The target is a copper-binding protein.

Target sequence: MKTYLKPLLAALALTATPTLPALAHHSYSMFDMNKMIELKATVTRFKWQNPHAFIEADVAIPNGTEHWAIEMTSPNNLIQSGWKRTSLKPGDKVTLYVHPLRSGARGGSYAGVRFADGSTLGEVK

Starting nanobody, numbered sequentially rather than by an antibody scheme: QVQLVETGGGLVQAGGSLRLSCAASGRTFSDLTIAWFRQAPGTEREFVALIFSAGPTLYADSVKGRFVISRDNDKNMAYLQMNSLKSEDTAIYYCGARPSLVVAPVFSPSGFDYWGQGTQVTVSS

Predicted complex (target, then binder):
Amino acid sequence: MKTYLKPLLAALALTATPTLPALAHHSYSMFDMNKMIELKATVTRFKWQNPHAFIEADVAIPNGTEHWAIEMTSPNNLIQSGWKRTSLKPGDKVTLYVHPLRSGARGGSYAGVRFADGSTLGEVK
Amino acid sequence: QVQLVETGGGLVQAGGSLRLSCAASGRTFSDLTIAWFRQAPGTEREFVALIFSAGPTLYADSVKGRFVISRDNDKNMAYLQMNSLKSEDTAIYYCGARPSLVVAPVFSPSGFDYWGQGTQVTVSS
């Protein structure tokens, strides 16, 4: 007359959440200056503005593109390093070298560029 | 998947030059970022130079102006030309590689997936 007790196996799937560096936050910059990534990109916008210029680009990935925003220094500093407000325009195909955000968001700090003609600016040669 | 073999090490007097070679096989070489690291006895493996798949380069401050990294994608070869050698350049030199377009440390051995067995460079005074 008694129903057999079925053990209810509650499988606790303990998914390991990655501990991001930002959770153990210190006085680090938001960019990981120890990393550099190489991005095959098509420029969507070149923001030539103070206090920081920005490159916005669609970055090639296996199944399409991702939008990235890359922070640069001021236009005045960029001119001293060989940049002009006309150095990039929408549609330009470039390789970007970036110090990524520690958060893992799609962005980082400008480290270098290789233009279609093979010339470079920035930390890379 | 990738096999790397370093050659060109040896004994050289201070002020002299050596050229190291890194031969790659297995995977399309033009898709790889190549780096040289070195290790002296009692130390950790330290970054020397890197060349990205698109051609731009990075150097450790201690070797800038003396060492030149290059690649020949047709021969699946990377090279490290070492000039003005100093006794502190004495180490085992390792060629490391990783696929391009990945987010990884560039100044740390942990950023590289494939390694050669190394070649000894000894600089005598």

Every structure and outcome here is a model's prediction, not an experimental result.

The first mutant changes the binder's threonine 57 to tyrosine, in CDR2, where the threonine shares a backbone hydrogen bond with the target's Lys125. Should this mutation be adopted, the target is predicted to be held about equally tightly. Tyrosine keeps the bond and also leans against Lys125. The backbone probably matters more here than the side chain, and the starting design remains the reference, the best so far.

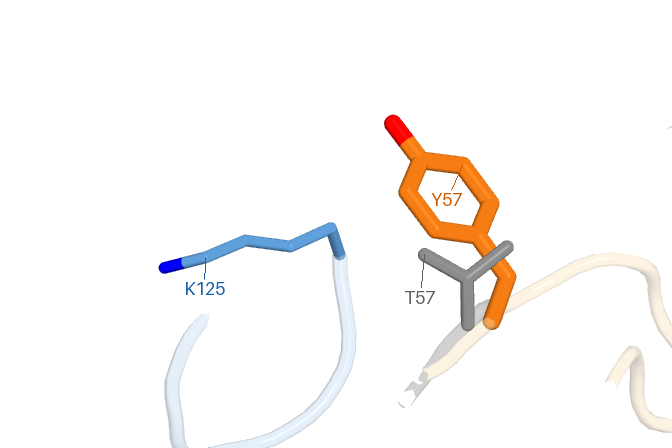
Threonine 57 to tyrosine beside Lys125, with the old side chain gray, the new one orange and the target's residues blue. Dashes in these pictures mark polar contacts in a single prediction; only those that persist from model to model count as bonds in the text.

The next mutant combines serine 53 to threonine in CDR2 with valine 106 to isoleucine in CDR3. The serine hydrogen-bonds to the target's Glu38, while the valine rests on target Met36 and pairs backbones with Asn34. With both mutations, the binder is predicted to grip the target far better, and it becomes the reference. Thr53 adds a backbone hydrogen bond to Glu38, Ile106 keeps valine's contacts, and binder Leu101 reaches target Pro62. The slightly larger side chains may fit more snugly, though neither can be credited alone.

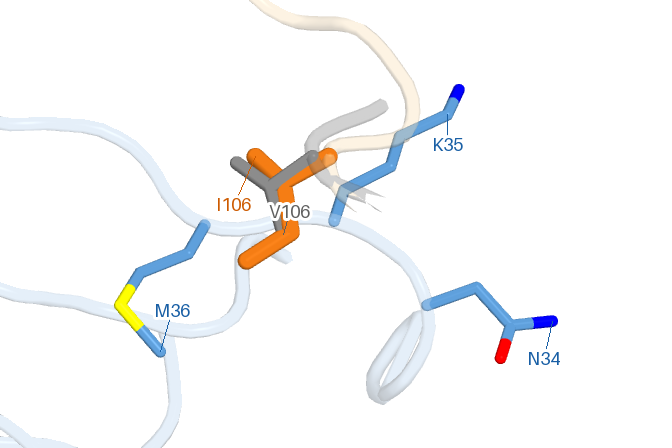
Valine 106 to isoleucine, with target Asn34, Lys35 and Met36.

Alanine 104 to glycine removes a CDR3 methyl group where the binder meets the target's Lys2. Under this mutation, predicted affinity holds roughly steady, and the reference is unchanged. Glycine only grazes target Lys35 and Met36, suggesting that the Lys2 contact is worth little.

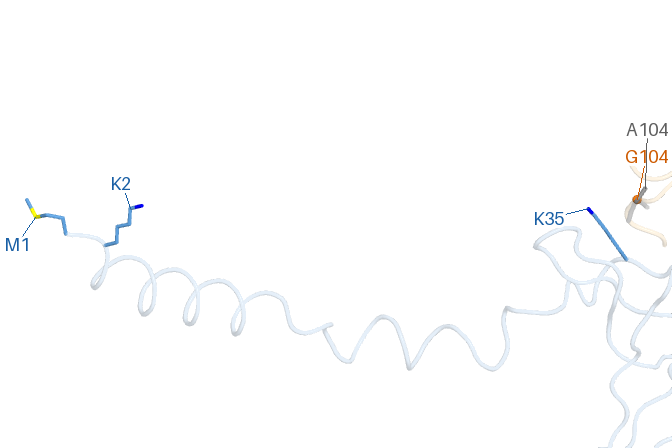
Alanine 104 to glycine, with target Met1, Lys2 and Lys35.

Phenylalanine 107 to asparagine replaces a CDR3 ring that just brushes the target's Asn34. If you make this mutation, computed binding stays about where it is, so the reference keeps phenylalanine. Asparagine finds no lasting contact, while binder Val103 picks up target Lys35. The ring appears dispensable.

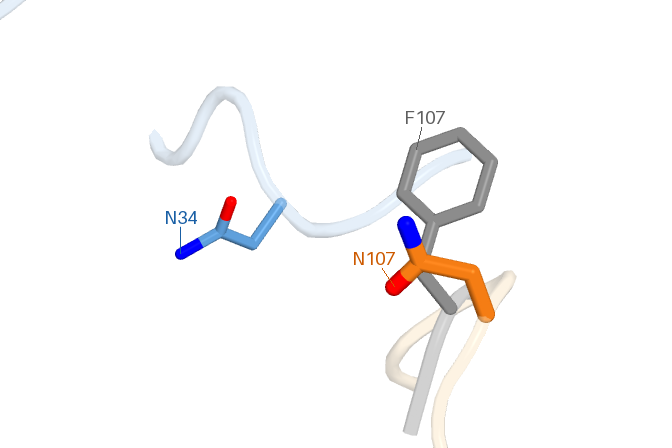
Phenylalanine 107 to asparagine, with target Asn34.

In CDR1, threonine 33 to isoleucine alters a residue in faint contact with the target's Glu38. Should it be adopted, the target is expected to be held more tightly, and this mutant becomes the reference. Isoleucine touches Glu38 just as lightly, and binder Leu101 loses target Pro62, so the contacts don't explain the gain.

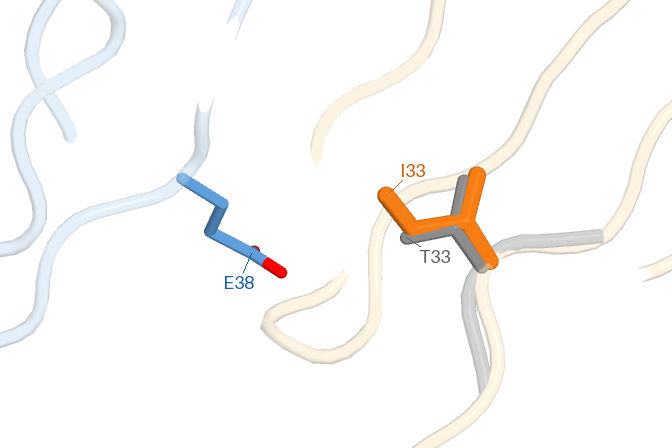
Threonine 33 to isoleucine, with target Glu38.

Proline 56 to glutamine changes a CDR2 residue nestled against the target's Tyr97, Arg114 and Val124. With glutamine, the modelled grip is far worse. The new residue keeps those neighbors, hydrogen-bonds to Tyr97 and reaches target Thr120 and Lys125, but binder Thr57 loses its backbone bond to Lys125. Proline's rigid ring probably holds the loop in a shape that extra contacts cannot make up for.

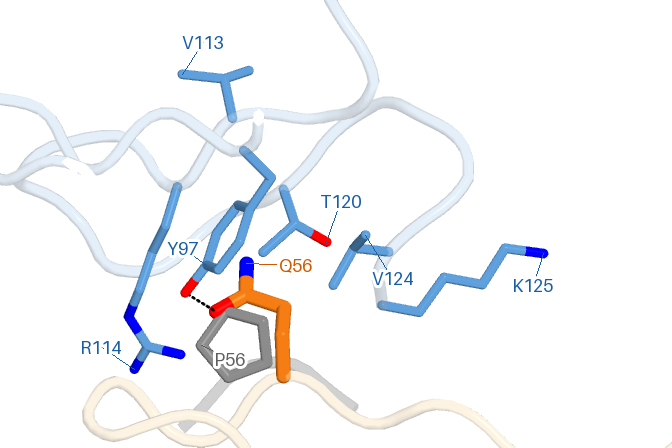
Proline 56 to glutamine, with target residues including Tyr97, Arg114, Val124 and Lys125.

Threonine 53 to glutamine comes together with valine 103 to alanine. The threonine bonds to the target's Glu38 through both backbone and side chain, and the valine, in CDR3, lies against target Ile37. Under this pair, predicted affinity drops sharply. Gln53 keeps only the backbone bond, while Ala103 still meets Ile37. The lost hydrogen bond, the smaller hydrophobic side chain or both could be responsible.

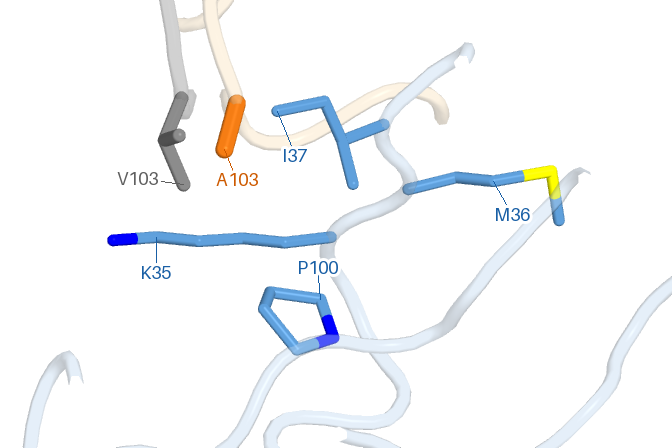
Valine 103 to alanine, with target Lys35, Met36, Ile37 and Pro100.

Serine 100 to glycine strips the side chain from a CDR3 residue that only skims the target's Glu38. If you make this mutation, computed binding goes down a long way. Glycine skims Glu38 too, and binder Val103 gains target Pro100, so the contacts offer no clear cause. Glycine may leave the loop too flexible.

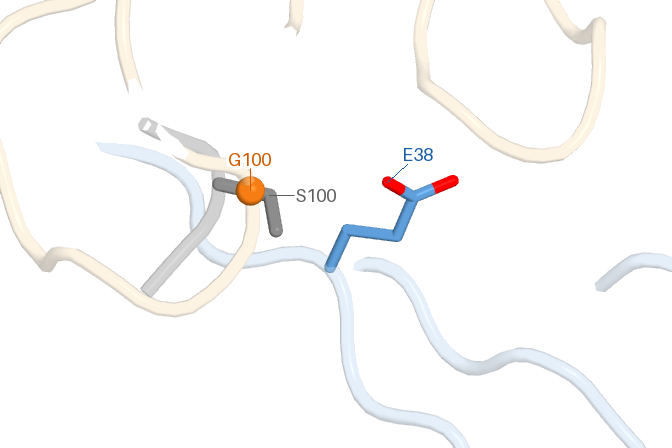
Serine 100 to glycine, with target Glu38.

Proline 105 to leucine replaces a CDR3 ring that sits against the target's Lys35. Should it be adopted, the target is predicted to be held far more weakly. The mutant cannot be placed reliably on the target, so its contacts are unknown. One possibility is that the loop depends on proline's constrained backbone.

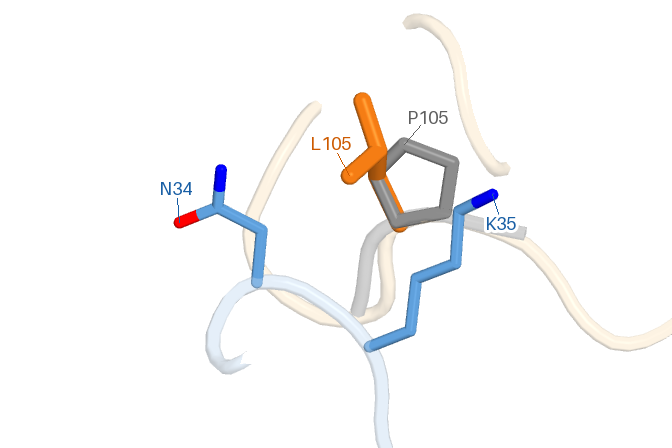
Proline 105 to leucine, laid onto the reference's pose, with target Asn34 and Lys35.

Threonine 53 to serine and isoleucine 106 to valine restore two starting residues while keeping Ile33. In the reference, Thr53 bonds to target Glu38, and Ile106 engages target Asn34 and Met36. With this reversal, the binder is expected to grip far worse. Ser53 retains threonine's hydrogen bonds, while Val106 stays on Met36 but loses the backbone bond to Asn34. Since valine makes that bond in the starting design, the advantage of the larger pair probably lies in overall fit more than in any particular bond.

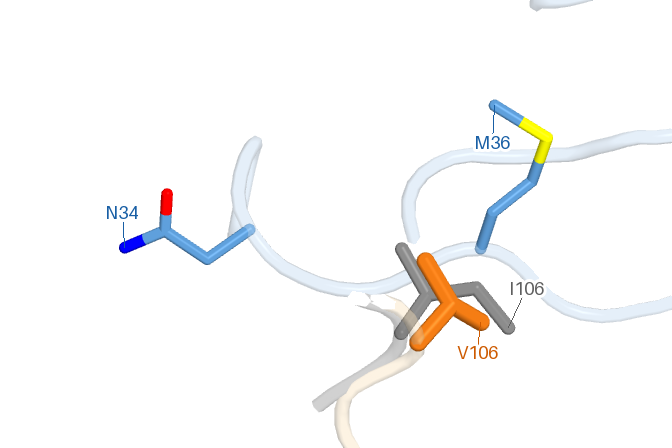
Isoleucine 106 to valine, with target Asn34 and Met36.

Leucine 58 to tyrosine changes a CDR2 side chain lying against the target's Met36 and Val124. Under this mutation, modelled affinity falls steeply. Tyrosine trades those hydrophobic partners for target Glu123, and the backbone bond between binder Thr57 and target Lys125 disappears. The ring seems too bulky for the space leucine fills.

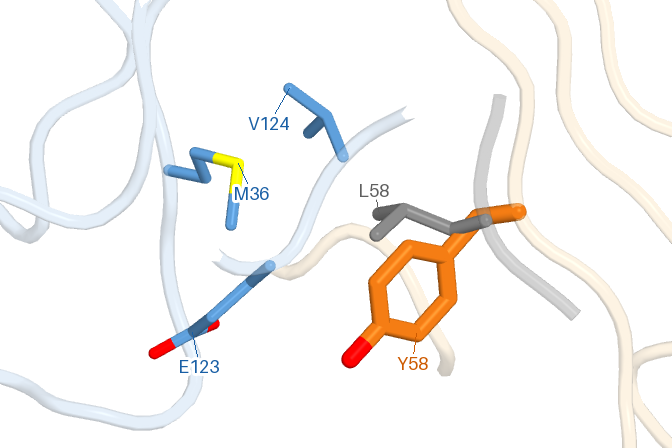
Leucine 58 to tyrosine, with target Met36, Glu123 and Val124.

Alanine 104 to tryptophan enlarges a residue that, in the current reference, only brushes the target's Lys35. If you make this mutation, predicted binding goes down markedly. Tryptophan covers target Met36 and Ile37 and pairs backbones with Met36, but binder Leu58 loses Met36 and binder Thr57 loses its bond to Lys125. Making room for the large ring in CDR3 apparently disturbs how CDR2 sits.

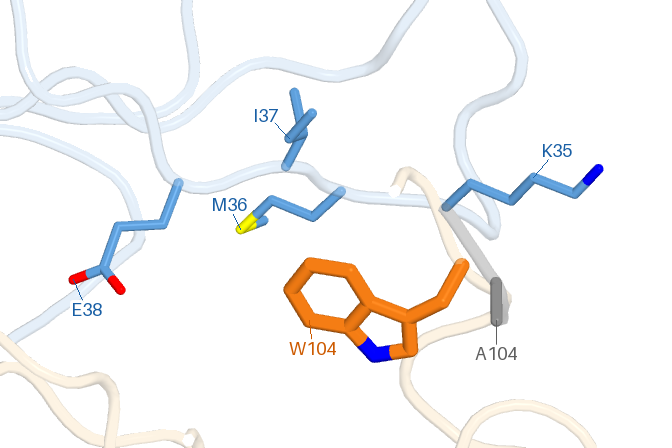
Alanine 104 to tryptophan, with target Lys35, Met36, Ile37 and Glu38.

Threonine 53 to glutamate changes the side chain that hydrogen-bonds to the target's Glu38. Should it be adopted, the target is expected to be held much more weakly. No dependable bound arrangement emerges. A longer, negatively charged side chain would plausibly crowd and repel Glu38, where a short hydroxyl can donate a hydrogen bond.

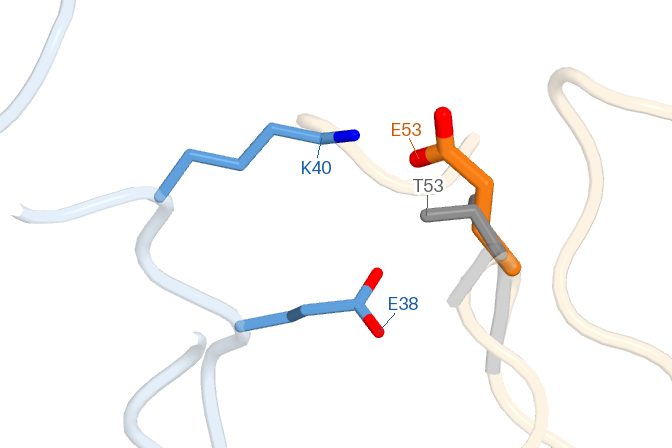
Threonine 53 to glutamate, with target Glu38 and Lys40.

Proline 105 to histidine revisits the residue resting on the target's Lys35. With histidine, the binder's computed grip is far worse. His105 still contacts Lys35 and adds target Asn34, so lost contact is not the explanation. Two quite different replacements fare badly here, which suggests that proline's contribution is loop shape.

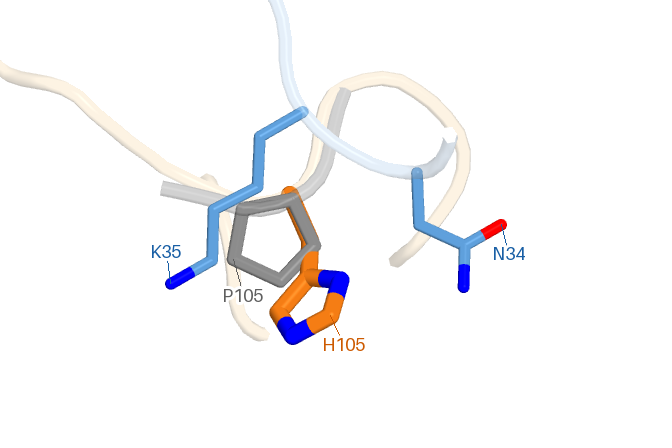
Proline 105 to histidine, with target Asn34 and Lys35.

Phenylalanine 107 to arginine puts a positive charge in place of the ring that grazes the target's Asn34. Under this mutation, predicted affinity goes up, and the mutant becomes the reference. Arginine also only grazes Asn34. Binder Val103 gains target Pro100, but that happens in several weaker mutants as well. Because asparagine makes little difference here, arginine's charge or length may be what helps, though no direct contact shows this.

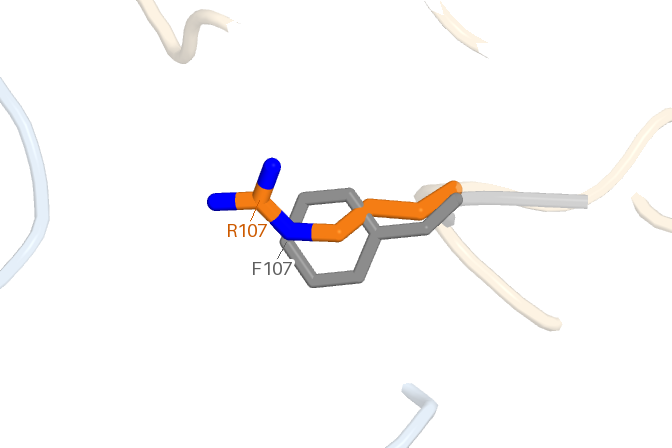
Phenylalanine 107 to arginine, with no target residue close enough to be drawn.

Phenylalanine 52 to leucine is paired with serine 100 to glycine. The CDR2 phenylalanine lies among the target's Met36, Glu38, Tyr97 and Val124, while the serine lightly touches target Ile37 and Glu38. If you make both mutations, predicted binding goes down sharply. The complex is too uncertain to read contacts from. Losing the ring may hurt, but Gly100 is already damaging alone in the previous reference, so leucine's share is unknown.

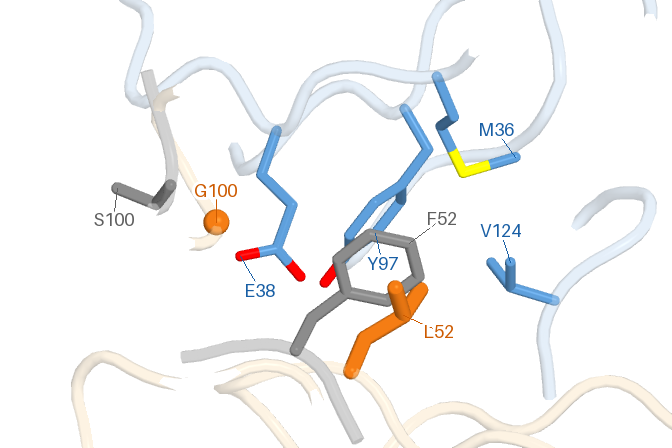
Phenylalanine 52 to leucine and serine 100 to glycine, with target Met36, Glu38, Tyr97 and Val124.

The best design overall carries threonine 33 to isoleucine, serine 53 to threonine, valine 106 to isoleucine and phenylalanine 107 to arginine. It is predicted to bind far better than the start, with a confidently modelled interface.

Final sequence: QVQLVETGGGLVQAGGSLRLSCAASGRTFSDLIIAWFRQAPGTEREFVALIFTAGPTLYADSVKGRFVISRDNDKNMAYLQMNSLKSEDTAIYYCGARPSLVVAPIRSPSGFDYWGQGTQVTVSS

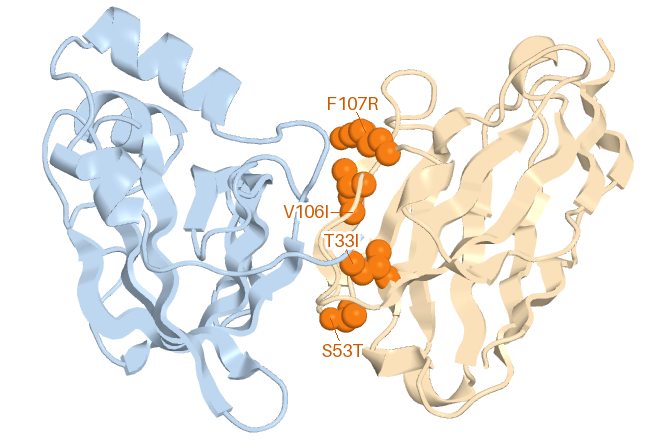
The whole final complex, with the target pale blue, the binder pale orange and the side chains that differ from the start as orange spheres.

The predictions favor a binder that covers the target's Met36, Tyr97 and Val124 with well-fitted hydrophobic side chains, here Phe52, Pro56, Leu58 and Ile106. Beside target Glu38, they favor a small hydroxyl side chain at position 53, best as threonine in combination with Ile106. Hydrogen bonds involving the backbone frame this patch: binder Ala54 to target Glu38 and Arg114, Thr57 to target Lys125, Arg98 to target Met36, and Ile106 to target Asn34.

They also favor keeping the binder's Pro56, Ser100 and Pro105, probably for loop shape, and placing isoleucine at 33 and arginine at 107, for reasons the contacts leave open. They argue against glutamate at 53, glycine at 100 and bulky aromatic rings at 58 or 104. On this target, new contacts do not appear to pay when they come at the cost of how CDR2 is seated.